# Mutating a minibinder against a Shimia DUF6455 protein

The target is a DUF6455 domain-containing protein from Shimia.

Target sequence: MPDIAKMKRHASLVDTAAARLGIDLEEQALSGALRFDEISDAVLKCMSCTNPDDCAHWLSRNEPVAESPPVYCRNKSLMRRLKEVPA

Starting binder: MRFRRRILAILYIAAYAAEVFGVKPEGVYAFSVDDNKYYFLVRNTDGSFFLFAYDEKTDKPKILAKDKRELLSLGKENENIKELIDLFIIDKLR

Co-folded model of the target and the binder:
Amino acid sequence: MPDIAKMKRHASLVDTAAARLGIDLEEQALSGALRFDEISDAVLKCMSCTNPDDCAHWLSRNEPVAESPPVYCRNKSLMRRLKEVPA
Amino acid sequence: MRFRRRILAILYIAAYAAEVFGVKPEGVYAFSVDDNKYYFLVRNTDGSFFLFAYDEKTDKPKILAKDKRELLSLGKENENIKELIDLFIIDKLR
């Protein structure tokens, strides 16, 4: 049985981390730059992260747009690719 | 905001479908019924699909249809579901 609360948390972490990097995931999905199979993979990869509290803390800071996610981020390659594609 | 809640719902339902049903979503079409309720039509790489009703208050998606006959029947009775079917058909033609 999947942990629904954990899935919702990690969906939020993925979206918020993308936003911190200057990525609008909805616009990327609408444009086709983000495929929907990548959406499910992103959330499931994020759920495997061993540092979700550190990530949440990083995201809670009121900072300008970041250049890269934390080094432990399971979605680092995806975020890097999306950062290169204008929405 | 409503914009942000839609993408969160999409992220969640794609992960739910993949984890619970072992499918690979390749398209999700969403219609917001109100602040807490969505219909999602999920298309998968193996040709299968699910129509979910999702209510954030219960936090668990409910399958309304997973075959074409059920889906089309619901679309005749529900304009929101018909809109999702039309988007699905248009996308499949492209």

All structures and binding effects here are computed, not measured.

## I7M/I10V/V20E/V28M

What do three mutations in the binder's first helix and one in its first strand achieve? The variant is predicted to bind better and becomes the reference. Each position keeps its target partners: Met7 lies against Leu25 and Glu26, Val10 and Met28 against Phe36, and Glu20 against Pro2. Binder Glu19 also gains contact with target Pro2, and binder Lys24 with target Asp37. Flexible methionines may fit more snugly, but no mutation can be credited alone.

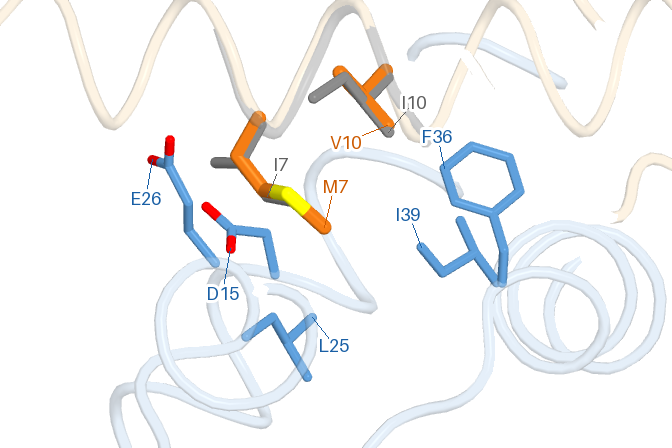
I7M and I10V near target Leu25, Glu26 and Phe36, with old side chains in gray, new ones in orange and target residues in blue. In every panel, a dashed line is a polar contact in that particular model; the text goes by what most predictions agree on, which may be fewer bonds.

## K24R/Y54F

What if a loop lysine becomes arginine and a strand tyrosine becomes phenylalanine? The modelled interface deteriorates sharply. Arg24 keeps the salt bridge to target Asp41 but stops resting against Asp37. Phe54, lacking a hydroxyl, loses both the hydrogen bond and the packing that Tyr54 made with target Lys8, which seems the likelier cost.

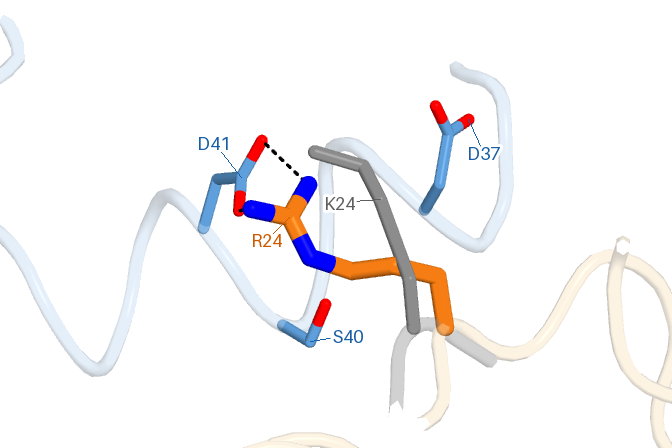
K24R beside target Asp37, Ser40 and Asp41.

## F3V/P25D

How do these two loop mutations fare? Predicted binding is essentially unchanged, so the reference stays. Binder Phe3 only grazed target Glu26, leaving Val3 little to lose. Asp25 trades the proline's contact with target Phe36 for a backbone hydrogen bond to Asp37, and gains and losses elsewhere may cancel.

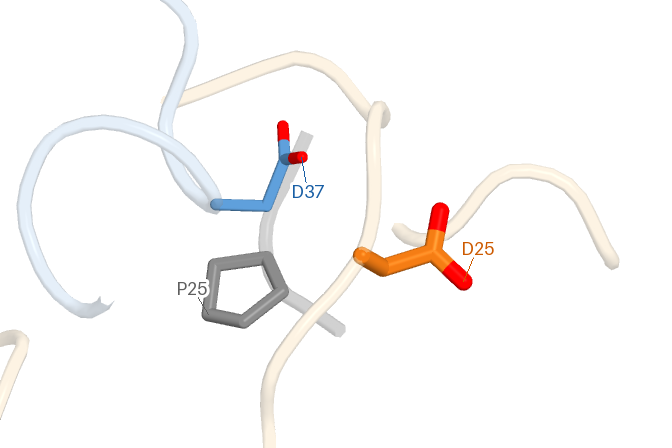
P25D near target Asp37, with the old binder laid onto the new pose.

## Y12V/K24R

What comes of a smaller helix residue alongside arginine at 24? The calculation shows no clear preference, and neither mutation is kept. Binder Tyr12 covered target Ile4, Met7 and Lys8, whereas Val12 reaches only Lys8. Arg24 forms salt bridges to both target Asp37 and Asp41, possibly offsetting the lost packing.

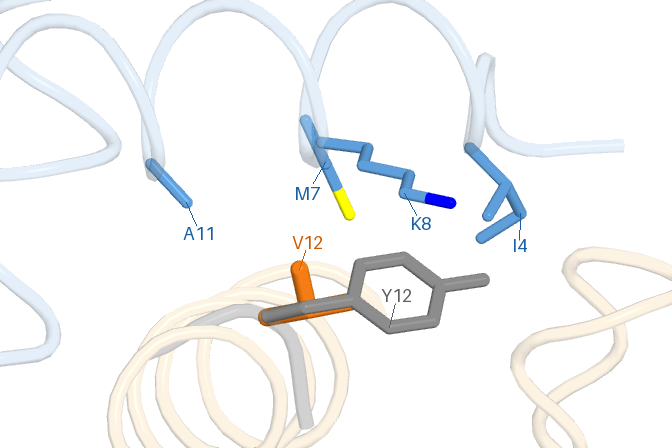
Y12V facing target Ile4, Met7, Lys8 and Ala11.

## F3S/G27A

Does it matter if loop Phe3 becomes serine and strand Gly27 becomes alanine? The pair is expected to enhance affinity and is carried forward. The two positions only brush target Glu26 and Phe36, respectively, before and after, so their own contacts don't explain the gain. It may be indirect: binder Met7 now reaches target Ile39, and binder Pro25 meets target Ser40.

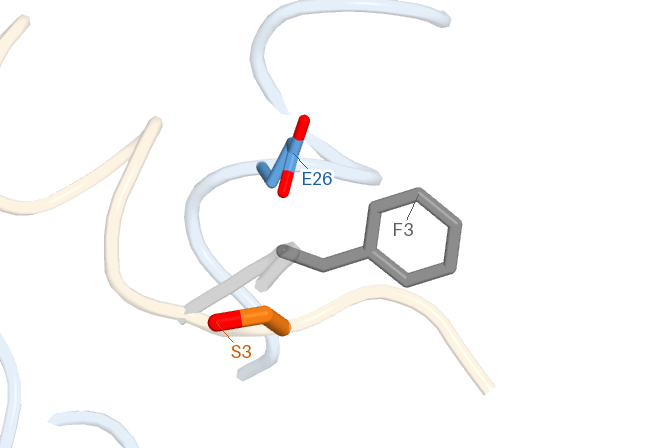
F3S near target Glu26.

## A14E/A18P/E20Q/K24E

What about three helix mutations plus a charge reversal in the loop? They are predicted to impair binding severely, and no reliable bound structure emerges. Binder Ala14 sat against target Ser40, where glutamate may not fit, and Pro18 could distort the helix. Gln20 alters a contact with target Pro2, while Glu24 puts a negative charge where lysine paired with target Asp41. The blame cannot be divided.

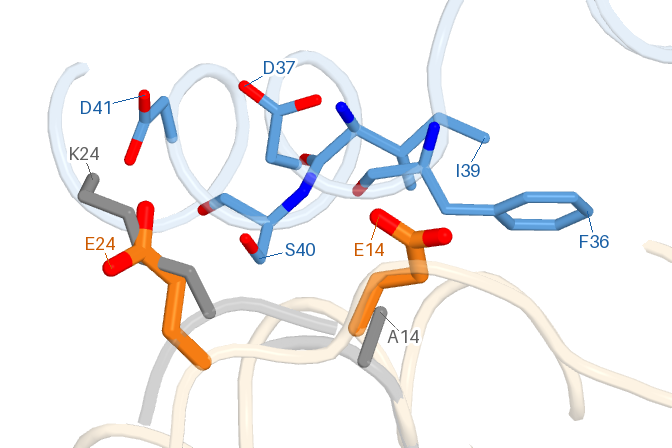
A14E and K24E near target Phe36, Asp37, Ser40 and Asp41, with the variant laid onto the earlier design's pose.

## R4F/M7K/Y16W/E56Y

How does the binder respond to three new aromatics and a lysine? The calculation strongly disfavors them and cannot place the binder with confidence. Phe4 cannot replace the arginine's salt bridge to target Asp15, and Lys7 brings charge toward hydrophobic target Leu25 and Ile39. Either could be costly, as could Trp16's bulk near target Pro2 and Met7. Binder Glu56 had hardly any contact to lose.

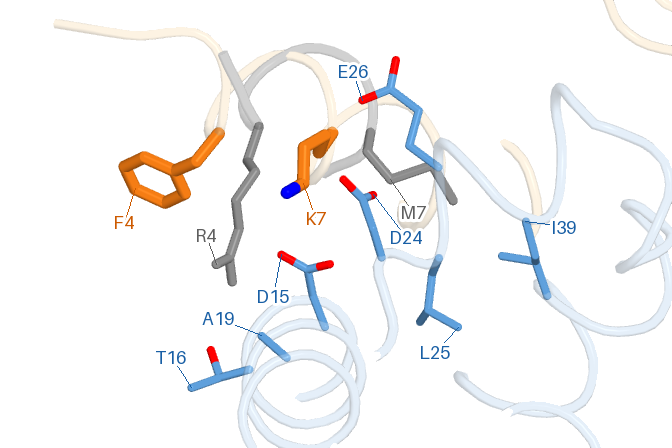
M7K and R4F near target Asp15, Leu25, Glu26 and Ile39.

## K24R/E26R

What do arginines at binder positions 24 and 26 do? They are predicted to improve binding, giving a new reference. Lys24 paired only with target Asp41, while Arg24 bridges Asp37 too, plausibly thanks to its broad guanidinium group. Position 26 still just skims target Phe36, though removing a negative charge near this acidic patch may also help.

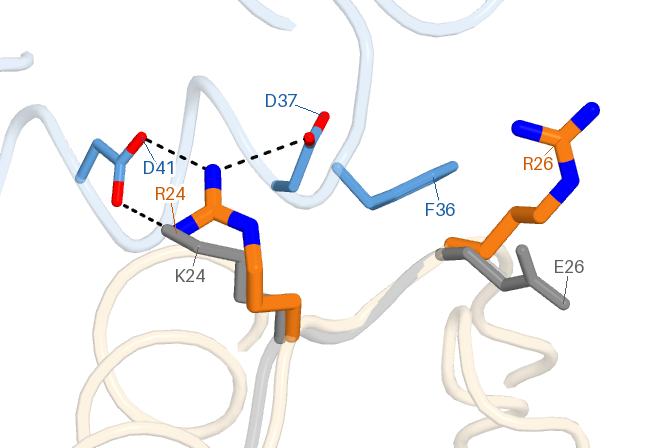
K24R and E26R beside target Phe36, Asp37 and Asp41.

## Y12V/N78D

How does Val12 fare when paired with a mutation away from the interface? This variant is predicted to bind worse. Val12 again gives up target Ile4 and Met7, while binder position 78 makes no lasting contact in either form. With Arg24 already in the reference, there may be no new gain to mask the lost packing.

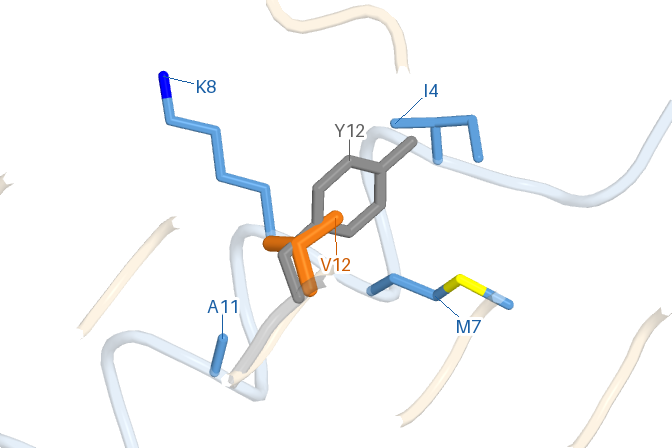
Y12V opposite target Ile4, Met7 and Lys8.

## Y12F/Y54Q

What happens when these two tyrosines are replaced? The change is expected to reduce affinity. Phe12 preserves the contacts with target Ile4, Met7 and Lys8, but Gln54 loses the tyrosine's hydrogen bond and packing with Lys8. As with Y54F, suspicion falls on position 54.

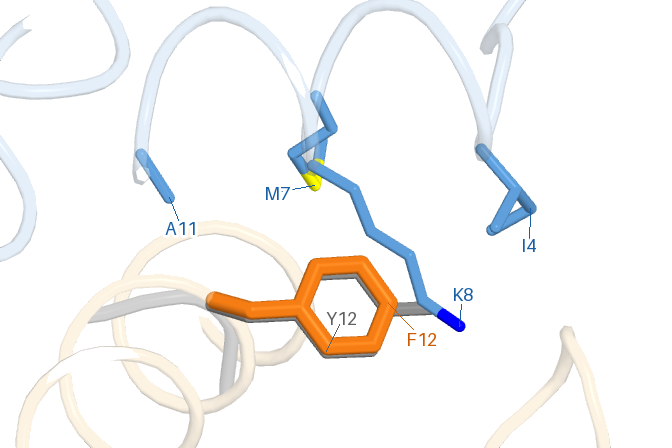
Y12F beside target Ile4, Met7 and Lys8.

## Y12G/E19D

What follows from trimming two helix side chains? Predicted binding is far worse, with no dependable model of the complex. Gly12 has no side chain to cover target Ile4, Met7 and Lys8, and may loosen the helix. Asp19 may also fall short of target Met7 and Leu44, which the glutamate reached.

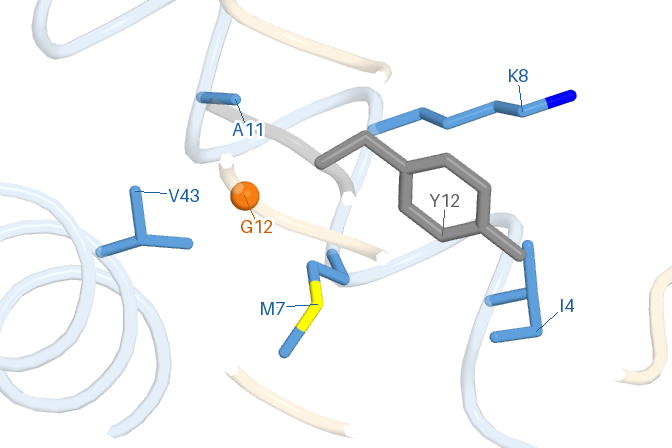
Y12G near target Ile4, Met7, Lys8 and Val43.

## R4W/D59E

What about tryptophan in one loop and a longer acid in another? The pair is heavily disfavored by the calculation, which finds no convincing binding arrangement. Tryptophan cannot form Arg4's salt bridge with target Asp15. That seems more disruptive than lengthening binder Asp59 beside target Ile4, though the two are not separated.

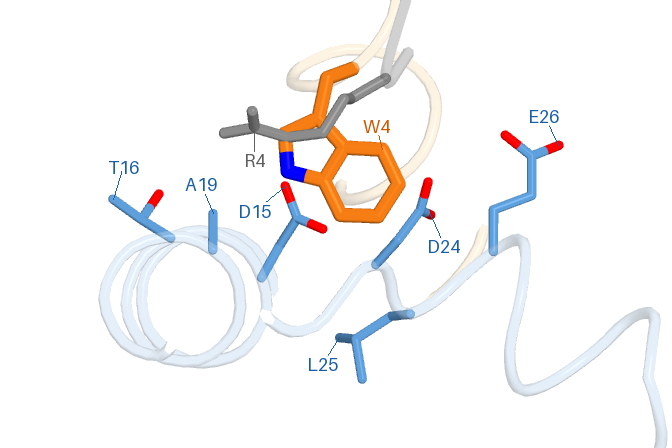
R4W near target Asp15, with the variant laid onto the earlier design's pose.

## R2E/R4Y/R26Y/A27S

How do three arginine replacements and a serine play out? A large drop in affinity is predicted. Glu2 loses the salt bridges to target Asp24 and Glu26 and may be repelled by them, while Tyr4 gives up the bridge to target Asp15. Binder positions 26 and 27 stay marginal to target Phe36, so the charge changes at 2 and 4 look more important.

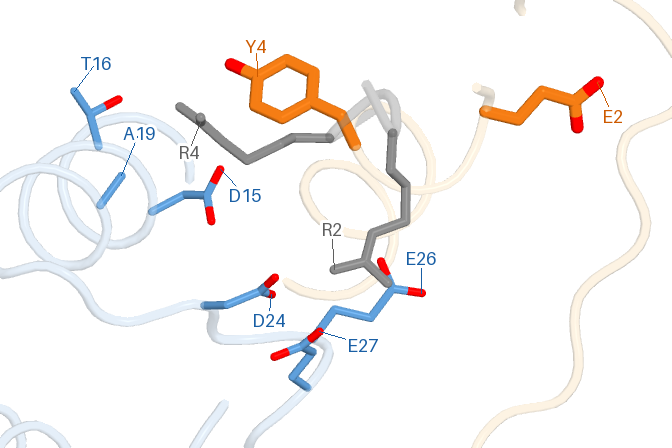
R4Y and R2E near target Asp15, Asp24 and Glu26.

## R2F/Y12F

What if binder positions 2 and 12 both become phenylalanine? Modelled affinity holds about level, and the reference stands. Phe2 exchanges salt bridges for packing against target Glu26 and Leu30, suggesting that Arg2 is replaceable. Phe12 keeps the tyrosine's partners, so the ring probably matters more than the hydroxyl.

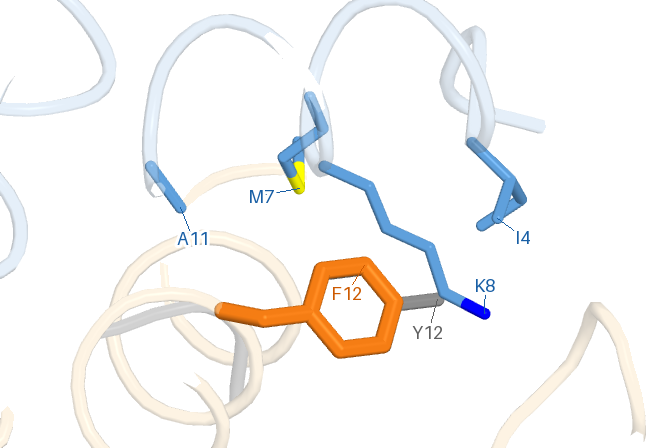
Y12F against target Ile4, Met7 and Lys8.

## L8H/R26Q

What do a helix histidine and a strand glutamine bring? The modelled interface deteriorates. His8 keeps the leucine's contacts with target Ser12 and Asp15 and adds a hydrogen bond to Asp15, but binder Met7, Pro25 and Tyr54 each lose some packing. Gln26 remains peripheral and drops a positive charge. Either mutation could be responsible.

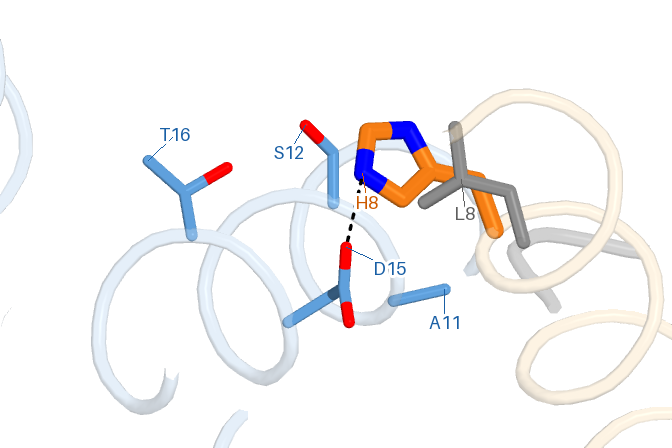
L8H beside target Ser12 and Asp15.

## E56D/L93M

Do conservative swaps in a loop and the third helix register? Predicted binding stays about the same, and neither is adopted. Binder position 56 scarcely reaches target Lys8 with either acid, and position 93 has no stable target contact.

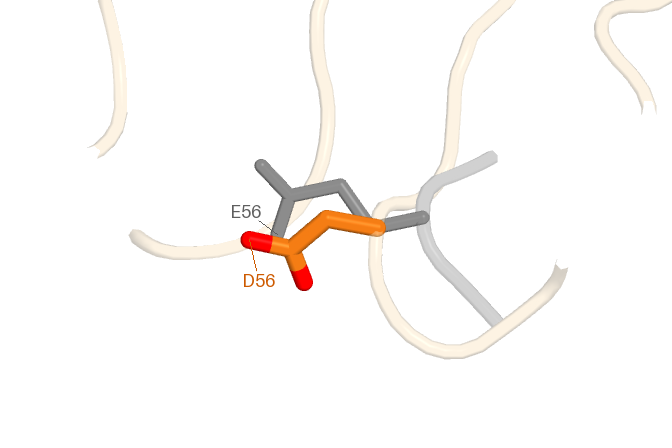
E56D, with no target residue close enough to be drawn.

## The resulting design

The best design combines I7M/I10V/V20E/V28M, F3S/G27A and K24R/E26R. It is predicted to bind far better than the starting binder, with a confidently modelled interface.

Final binder: MRSRRRMLAVLYIAAYAAEEFGVRPRAMYAFSVDDNKYYFLVRNTDGSFFLFAYDEKTDKPKILAKDKRELLSLGKENENIKELIDLFIIDKLR

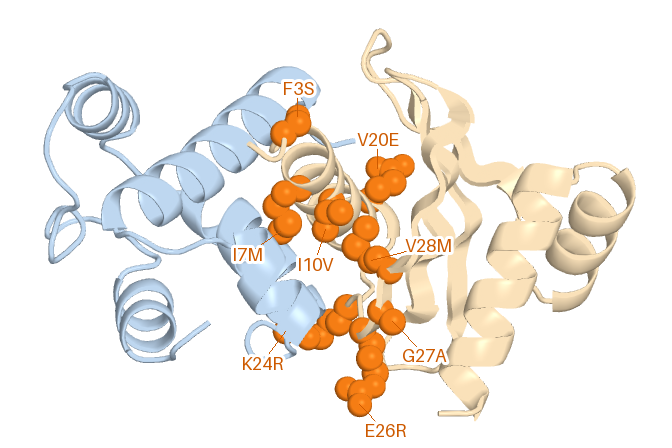
The final complex, with the target in pale blue, the binder in pale orange and side chains that differ from the start as orange spheres.

## What this target wants

Although no mutation was tried alone, the predictions favor a largely hydrophobic helix face flanked by positive charges. Binder Met7 and Leu11 lie against target Leu25 and Ile39, while Val10 and the strand's Met28 cover target Phe36. Position 12 appears to need an aromatic ring over target Ile4, Met7 and Lys8. Around this core, the calculations favor Arg4 for target Asp15, Arg24 for target Asp37 and Asp41, and Tyr54, hydroxyl included, for target Lys8.

The disfavored variants suggest avoiding acids at binder positions 2 and 24, aromatics at 4, charge at 7, small residues at 12, a large acid at 14 and proline within the helix.